# LY86 minibinder: mutants and their predicted contacts

The target is LY86 protein from Bos (cattle).

Target sequence: MKGFAAALLIWTLLSPRRAGGEAWPTHTACRNGNLQVLYQSCDPLQDFGFSVDQCARQLKPNINIRFGMVLREDIEQLFLDVALFSKGLSILNFSYPVCEVDLPKFSFCGRRKGEQIYYAGPINNPGFEIPEGDYQVLLELYNQDHATVACANATVLYS

Starting minibinder sequence: SEAEKQLQLRLIDEYLQIQFAYYLKMVEEMFEEHEESGQDDEEFLAELEEYKEEFQNFMQQALAHRQQIANQ

Backbone model:
């Protein structure tokens, strides 16, 4: 009896799980002319929805977006980390406070674990445009306890 | 005036866009030089990290300045 249970345990530990080897589907966040933004959730526990309304080559100071997810964690505070990659190496990293004291608040800030959130509206954008090219971007949202709320691998194709 | 503020923000954004494009070009050239010269990988990664840190510090300071103008 112990030999069978031990063999099962060993097989479990040595055999990769399909969930660990299977990725979420790739989504289109926007497509317009020469610009295409694709993303794929890198959170093994959930997928999420995201799109950019009126996706345009010239970014406006206020871009309208839509996104939806179920919160895995409370978001008293929320931060966005962005990492840009070239040839498998991170070449630029930065972080933005999305929900924090003394910052413009979104309606979803302060929501609790288990709540479903949906946002459709503007975000502040500095008007900074990314040059033409192909970009691989990792985006991660995390809360005040550094717990992951959402994760995306994005591909920006701009020719 | 509000018109002057918006012009300042636009000029800053155009400058940052040019600097970001230049940074990407220089990183690409660092990758190409490494491949062509046979530079040691550890030395290359240290060079890249130092350059990345310099640019990130520049961007952080520039975005902070932009925010001050936006809040006027």

Every structure, contact and verdict on this page is a prediction model's view of the interface, not a laboratory measurement.

## 1. D13F, L16I, K52Y

The mutant carrying D13F, L16I and K52Y was strongly disfavored by the calculation against the starting design, which stayed the running best. In that design, Lys52 on the binder's second helix hydrogen-bonded to the backbone of the target's Ser90 and lay against the target's Ile91 and Leu92. On the first helix, Leu16 rested on the target's Phe128, while Asp13 only grazed Pro126 and Phe128. With all three replaced, the model settled on no reliable placement, so there are no new contacts to compare. One possible factor is that tyrosine lacks lysine's positive charge, but the three replacements were not separated.

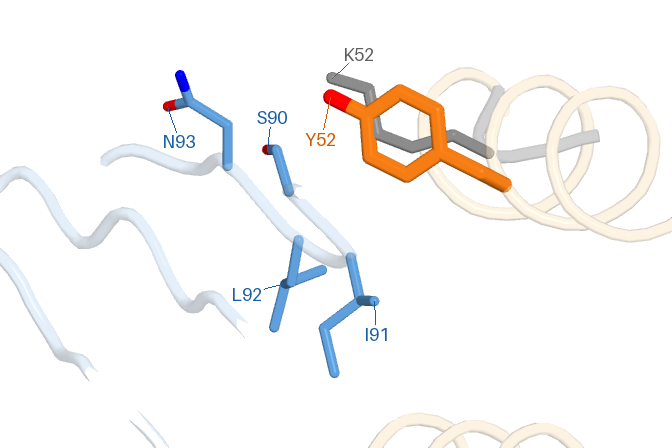
Close-up of K52Y near the target's Ser90, Ile91, Leu92 and Asn93, with the old side chain in gray, the new one in orange and the target's residues in blue. In every panel, a dashed line is a polar contact in that particular model; some don't hold up in repeat predictions, and the text doesn't count them.

## 2. E35G, R66M

Combining E35G with R66M gave a mutant that was disfavored by the calculation, and the running best did not change. Arg66, near the end of the binder's second helix, had lain against the target's Pro126; Met66 held no lasting contact with the target. At the far end of the first helix, Glu35 had come only lightly near the target's Lys87, and Gly35 did not reach it. The binder's Leu16 also lost its place on the target's Phe128. Glycine has no side chain to offer Lys87 a negative charge, which may have contributed, though the pair cannot be untangled here.

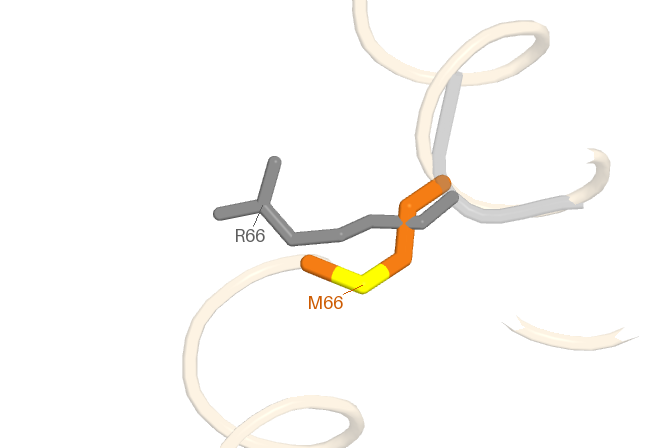
Close-up of R66M, with the old binder laid onto the new pose; no target residue is close enough to be drawn.

## 3. Q17V, K52H, R66F

With Q17V, K52H and R66F together, the mutant was strongly disfavored by the calculation, leaving the running best in place. Before the change, the binder's Gln17 sat against the target's Phe128 and Glu129, Lys52 held the backbone of Ser90 and covered Ile91 and Leu92, and Arg66 rested on Pro126. The model could not place the new side chains with any confidence. Phenylalanine and valine cannot make the polar contacts open to arginine and glutamine, a plausible cost, but no single replacement can be blamed.

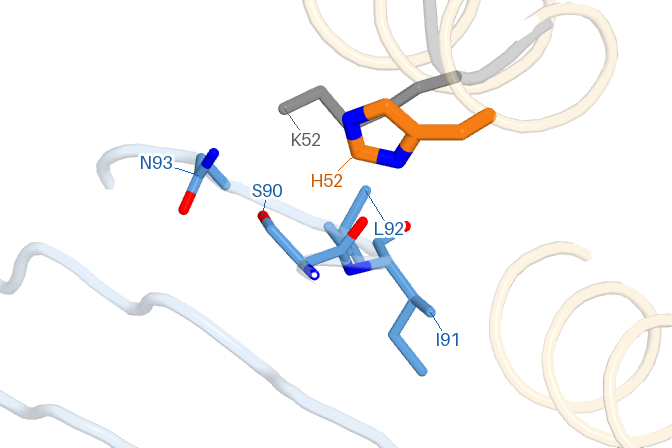
Close-up of K52H near the target's Ser90, Ile91, Leu92 and Asn93.

## 4. M59A

The single replacement M59A was neither favored nor disfavored by the calculation, and it was not carried forward. Met59, on the binder's second helix, had covered part of the target's Phe128. Ala59 made no lasting contact, and the binder's Leu16 came away from Phe128 as well. Alanine is probably too short to fill methionine's place. That the verdict barely moved suggests these contacts with Phe128 counted for little in this pose.

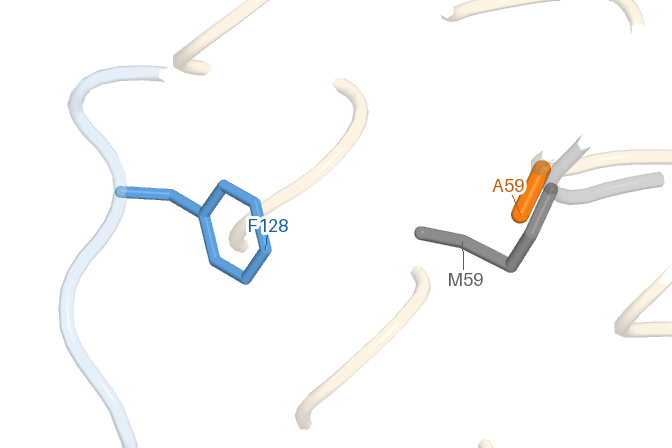
Close-up of M59A near the target's Phe128.

## 5. F20L

F20L, also made alone, came out level with the running best: the calculation neither favored nor disfavored it, and the earlier design was kept. Phe20, midway along the binder's first helix, had pressed on the target's Leu92 and Pro131. Leu20 stayed beside the same two residues but touched them only lightly. Leucine is smaller than phenylalanine yet still greasy, which may be why the weaker contact carried no visible penalty.

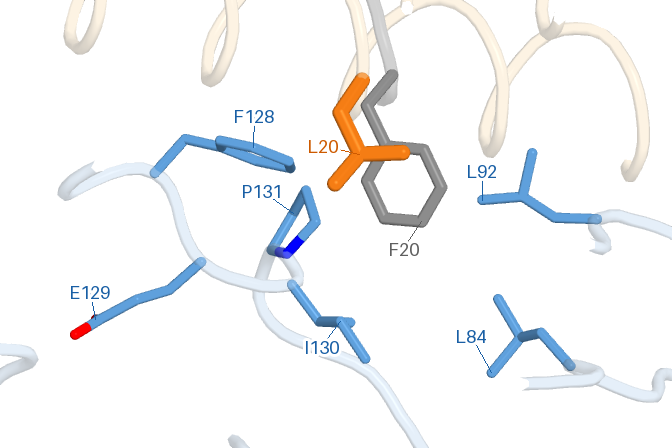
Close-up of F20L near the target's Leu84, Leu92, Phe128, Glu129, Ile130 and Pro131.

## 6. E49Q, Q60R

The mutant with E49Q and Q60R was favored by the calculation and became the running best. Both positions are on the binder's second helix, and neither held the target steadily before or after the change. The one reported gain was elsewhere: the binder's Asp13 now hydrogen-bonded to the backbone of the target's Gly127. The contacts do not show how two replacements away from the interface would bring this about, nor which of them mattered.

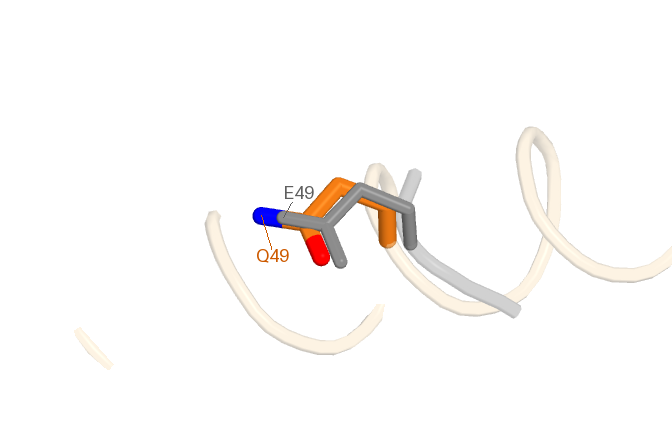
Close-up of E49Q; no target residue is close enough to be drawn.

## 7. L16K, D41N

L16K and D41N together were disfavored by the calculation, so the running best stood. Lys16 actually lay more fully on the target's Phe128 than Leu16, which had only brushed it. Position 41 touched nothing on the target in either form. Elsewhere the binder's Leu24 gained Pro131 and Met59 gained Phe128, but Asp13 lost its hydrogen bond to the Gly127 backbone, Phe20 left Leu84 and Arg66 left Pro126. A charged lysine is a less natural partner for a greasy phenylalanine than leucine is, which may explain part of the result.

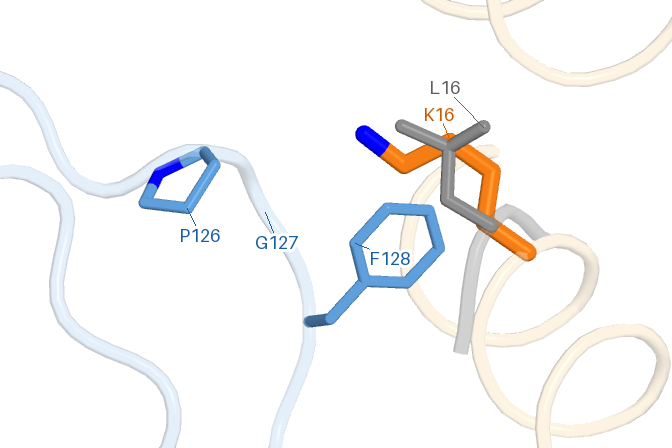
Close-up of L16K near the target's Pro126, Gly127 and Phe128.

## 8. D13E, V27N, L63K

Replacing three residues through D13E, V27N and L63K produced a mutant strongly disfavored by the calculation; the running best was retained. Asp13 had lain against the target's Pro126 and Gly127 and hydrogen-bonded to the Gly127 backbone, whereas Glu13 held nothing steadily. Asn27 kept Val27's place on the target's Ile91. Leu63 had grazed Pro126, and Lys63 lost even that. The binder's Phe20 and Arg66 also gave up Leu84 and Pro126, despite new contacts from Leu24, Lys52 and Met59. Polar asparagine suits greasy Ile91 less well than valine, one likely cost among several.

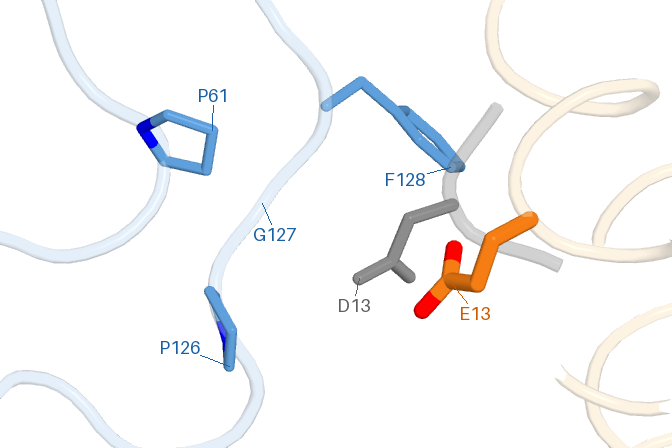
Close-up of D13E near the target's Pro61, Pro126, Gly127 and Phe128.

## 9. R66L

On its own, R66L was disfavored by the calculation, and the running best remained as it was. Arg66 had by now added a hydrogen bond to the backbone of the target's Asn125 while still resting on Pro126. Leu66 kept neither contact, and the binder's Asp13 lost its hydrogen bond to the Gly127 backbone. Since leucine's side chain cannot hydrogen-bond, the loss of that polar hold is a reasonable explanation, and here only one replacement was made.

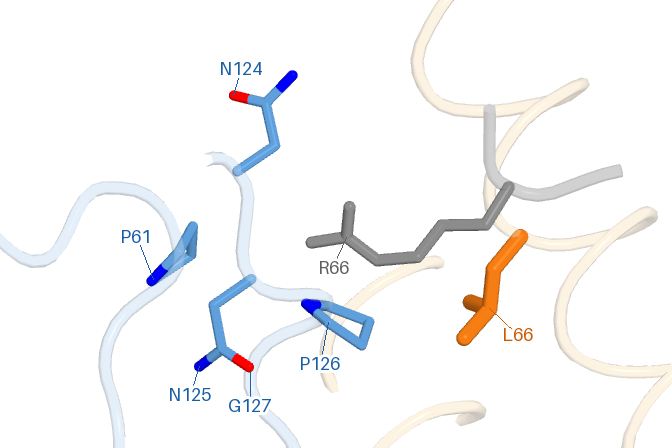
Close-up of R66L near the target's Pro61, Asn124, Asn125, Pro126 and Gly127.

## 10. D13E, K52F

The D13E and K52F mutant was strongly disfavored by the calculation and was not carried forward. In the running best, Lys52 hydrogen-bonded to both the Ser90 backbone and Asn93 of the target and covered Ile91 and Leu92. Asp13 held the Gly127 backbone. Neither new side chain was placed reliably. Phenylalanine could still cover greasy residues but cannot replace lysine's hydrogen bonds, a likely weakness, although D13E came with it.

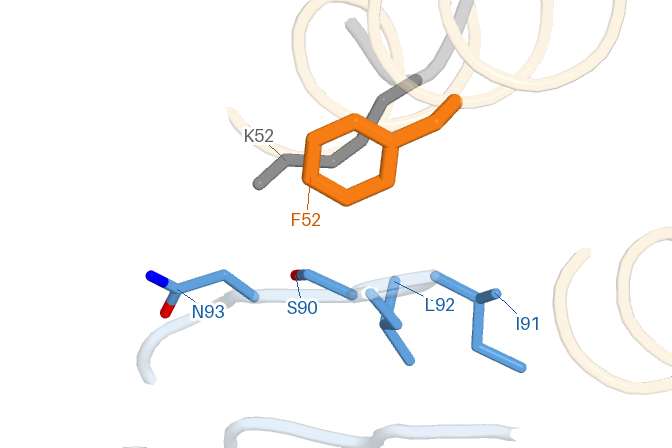
Close-up of K52F near the target's Ser90, Ile91, Leu92 and Asn93.

## 11. L45F, K52R

Pairing L45F with K52R gave a mutant disfavored by the calculation, and the running best was kept. Arg52 preserved much of lysine's role, including the hydrogen bond to the target's Ser90 backbone and the cover over Ile91 and Leu92, but lost the one to Asn93. Phe45 stayed on the target's Leu89 and gave up Phe4. The binder's Leu24 and Leu48 gained Pro131 and Leu89, while Phe20 lost Leu84. Arginine shares lysine's charge but is bulkier, so size may matter at position 52; L45F could equally have played a part.

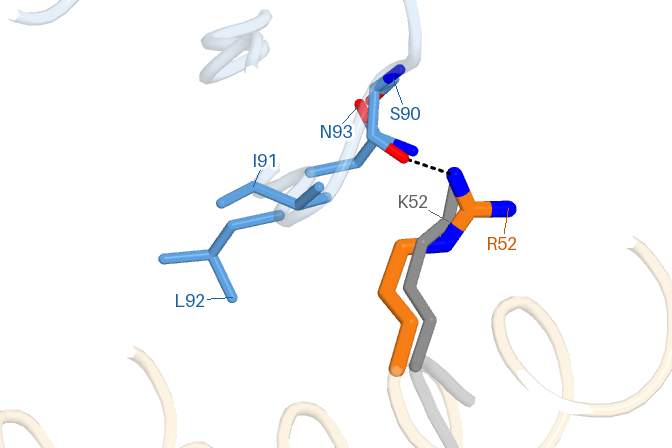
Close-up of K52R near the target's Ser90, Ile91, Leu92 and Asn93.

## 12. L16Y, F31Y, R66E

L16Y, F31Y and R66E combined into a mutant strongly disfavored by the calculation, with no change to the running best. The whole pose shifted. Tyr16 hydrogen-bonded to the backbone of the target's Glu129. Tyr31 gained a hydrogen bond to the Ser90 backbone but kept only Leu89 from Phe31's broad contact with Ser86, Lys87, Leu89 and Ile91. Glu66 lost Arg66's hold on Asn125 and Pro126. The binder's Asp13 ended up near the target's Glu129, where two negative charges would be expected to repel. The replacements cannot be ranked against one another.

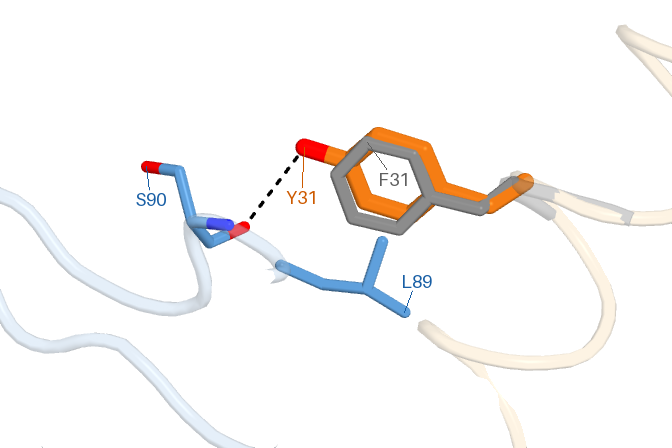
Close-up of F31Y near the target's Leu89 and Ser90, with the old binder laid onto the new pose.

## 13. D13E, L48F, R66Y

The mutant with D13E, L48F and R66Y was neither favored nor disfavored by the calculation, so the running best stayed. Glu13 kept all of Asp13's contacts with the target's Pro126 and Gly127. Phe48 lay firmly on Leu89 and Ile91, where Leu48 had only skimmed Leu89. Tyr66 remained on Pro126 but lost the hydrogen bond to the Asn125 backbone, and the binder's Leu63 joined it on Pro126. The added greasy contact may have offset the lost polar one.

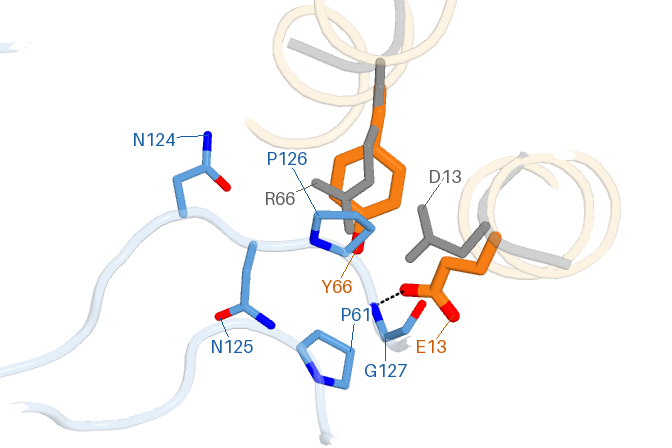
Close-up of D13E and R66Y near the target's Pro61, Asn124, Asn125, Pro126 and Gly127.

## 14. F20I

F20I alone was favored by the calculation and became the running best. Phe20 had touched the target's Leu84, Leu92, Phe128 and Pro131; Ile20 instead sat on Phe94 as the pose shifted. The binder's Leu9 reached Leu103, and Asp13 exchanged the Gly127 backbone for a hydrogen bond to Tyr96. Gln17 lost its contacts with Glu129. Isoleucine's smaller size may have allowed the shift, but size is not the full answer, since the similarly small leucine had brought no gain in the earlier background.

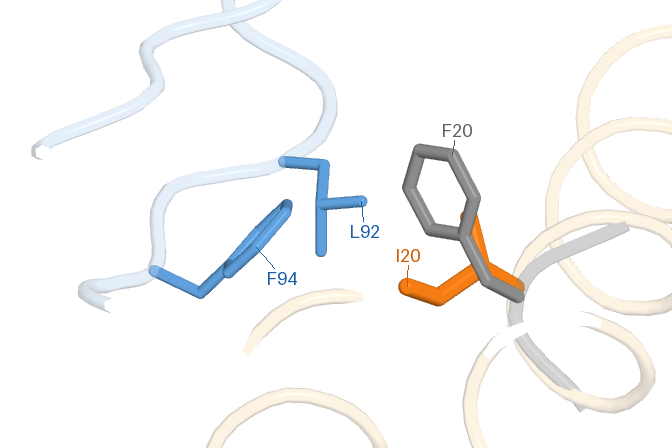
Close-up of F20I near the target's Leu92 and Phe94, with the old binder laid onto the new pose.

## 15. F31N, R66L

F31N with R66L was strongly disfavored by the calculation, and the running best was untouched. In the shifted pose, Arg66 hydrogen-bonded to the target's Tyr96 and formed a salt bridge with Glu100, despite the like charge of Lys105 nearby. Phe31 still covered Ser86, Lys87, Leu89 and Ile91. The model found no dependable placement for either new side chain. Leucine carries no charge to pair with Glu100, a probable loss, though F31N may have cost as much or more.

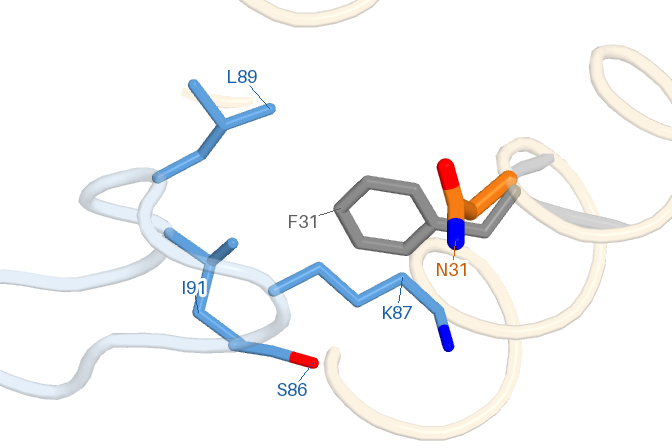
Close-up of F31N near the target's Ser86, Lys87, Leu89 and Ile91, with the variant laid onto the earlier design's pose.

## 16. Y23L, K25M, V27F

Together, Y23L, K25M and V27F were strongly disfavored by the calculation, and the running best held. Tyr23, on the binder's first helix, had hydrogen-bonded to the backbone of the target's Ile91 and lain on Leu92. Val27 also covered Ile91, and Lys25 just met Pro131. None of the replacements was placed with confidence. Leucine cannot make tyrosine's hydrogen bond, which is one likely cost, but its share cannot be separated from the others.

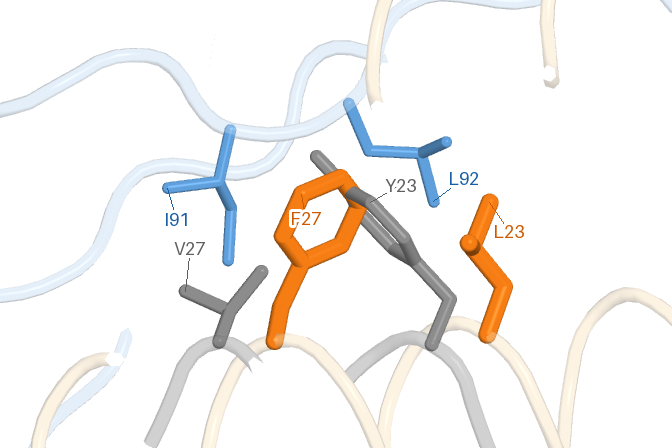
Close-up of Y23L and V27F near the target's Ile91 and Leu92.

## 17. A21G, E28Q, A62T

The mutant with A21G, E28Q and A62T was favored by the calculation and became the running best. Glu28 had only skirted the target's Ser86, Lys87 and Glu132; Gln28 rested on Pro131 and hydrogen-bonded to the Glu132 backbone. Gly21 touched Phe128 more lightly than Ala21, and position 62 stayed clear of the target. The binder's Gln17 gained Asn124 and the Asn125 backbone while leaving Pro126, and Glu14 gained Asn125. Neutral glutamine avoids placing a negative charge beside Glu132, a plausible benefit, but the three replacements share the credit.

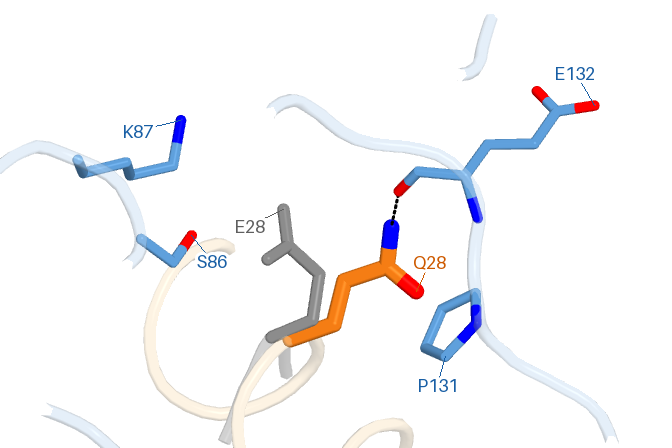
Close-up of E28Q near the target's Ser86, Lys87, Pro131 and Glu132.

## The overall best

The overall best is the A21G, E28Q, A62T mutant, which also carries E49Q, Q60R and F20I. It was strongly favored by the calculation over the starting design.

Final minibinder sequence: SEAEKQLQLRLIDEYLQIQIGYYLKMVQEMFEEHEESGQDDEEFLAELQEYKEEFQNFMRQTLAHRQQIANQ

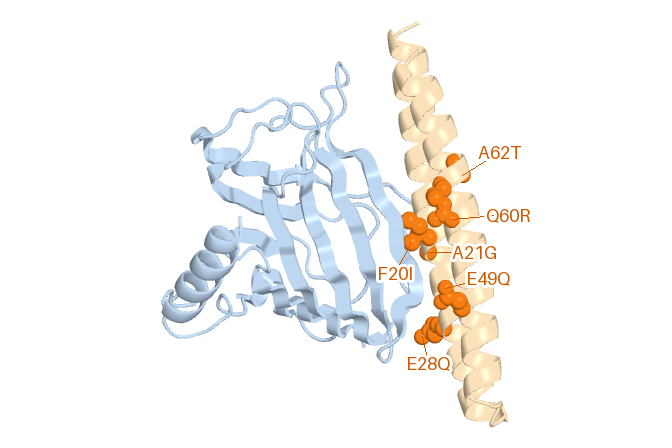
The whole final complex, with the target in pale blue, the binder in pale orange and the side chains that differ from the start as orange spheres.

## What this target wants from a binder

The predictions favor a binder that covers the target's greasy strand residues while meeting the polar groups between them. Position 52 is the clearest case. Lysine there reaches Ser90 and covers Ile91, and every mutant replacing it, with tyrosine, histidine, phenylalanine or arginine, was disfavored. Each carried other replacements too, so the preference is strong but not isolated.

Beside it, the predictions favor keeping Phe31 over Ser86, Lys87, Leu89 and Ile91, Tyr23 on the Ile91 backbone and Val27 against the Ile91 side chain. Polar asparagine at 27 or 31 appeared only in strongly disfavored mutants, always in company.

Position 66 calls for a side chain that can make polar contacts. Leucine alone was disfavored there, while tyrosine in a group was tolerated in the earlier pose. In the final pose, arginine pairs with Glu100 and Tyr96, so a positive charge looks the safer choice. Asp13 now forms a salt bridge with Lys105. Glutamate there gave mixed results in the earlier pose and was not tried in this one.

At position 20, a medium-sized greasy residue suits the site: isoleucine was favored, leucine neutral. At 28, neutral glutamine beside Glu132 looks better than glutamate, though it arrived with two other replacements. Met59 tolerated trimming, but only in the earlier pose. What to avoid, on these predictions, is giving up the polar contacts at 52 and 66, or putting polar groups where Ile91 and Leu89 need greasy cover.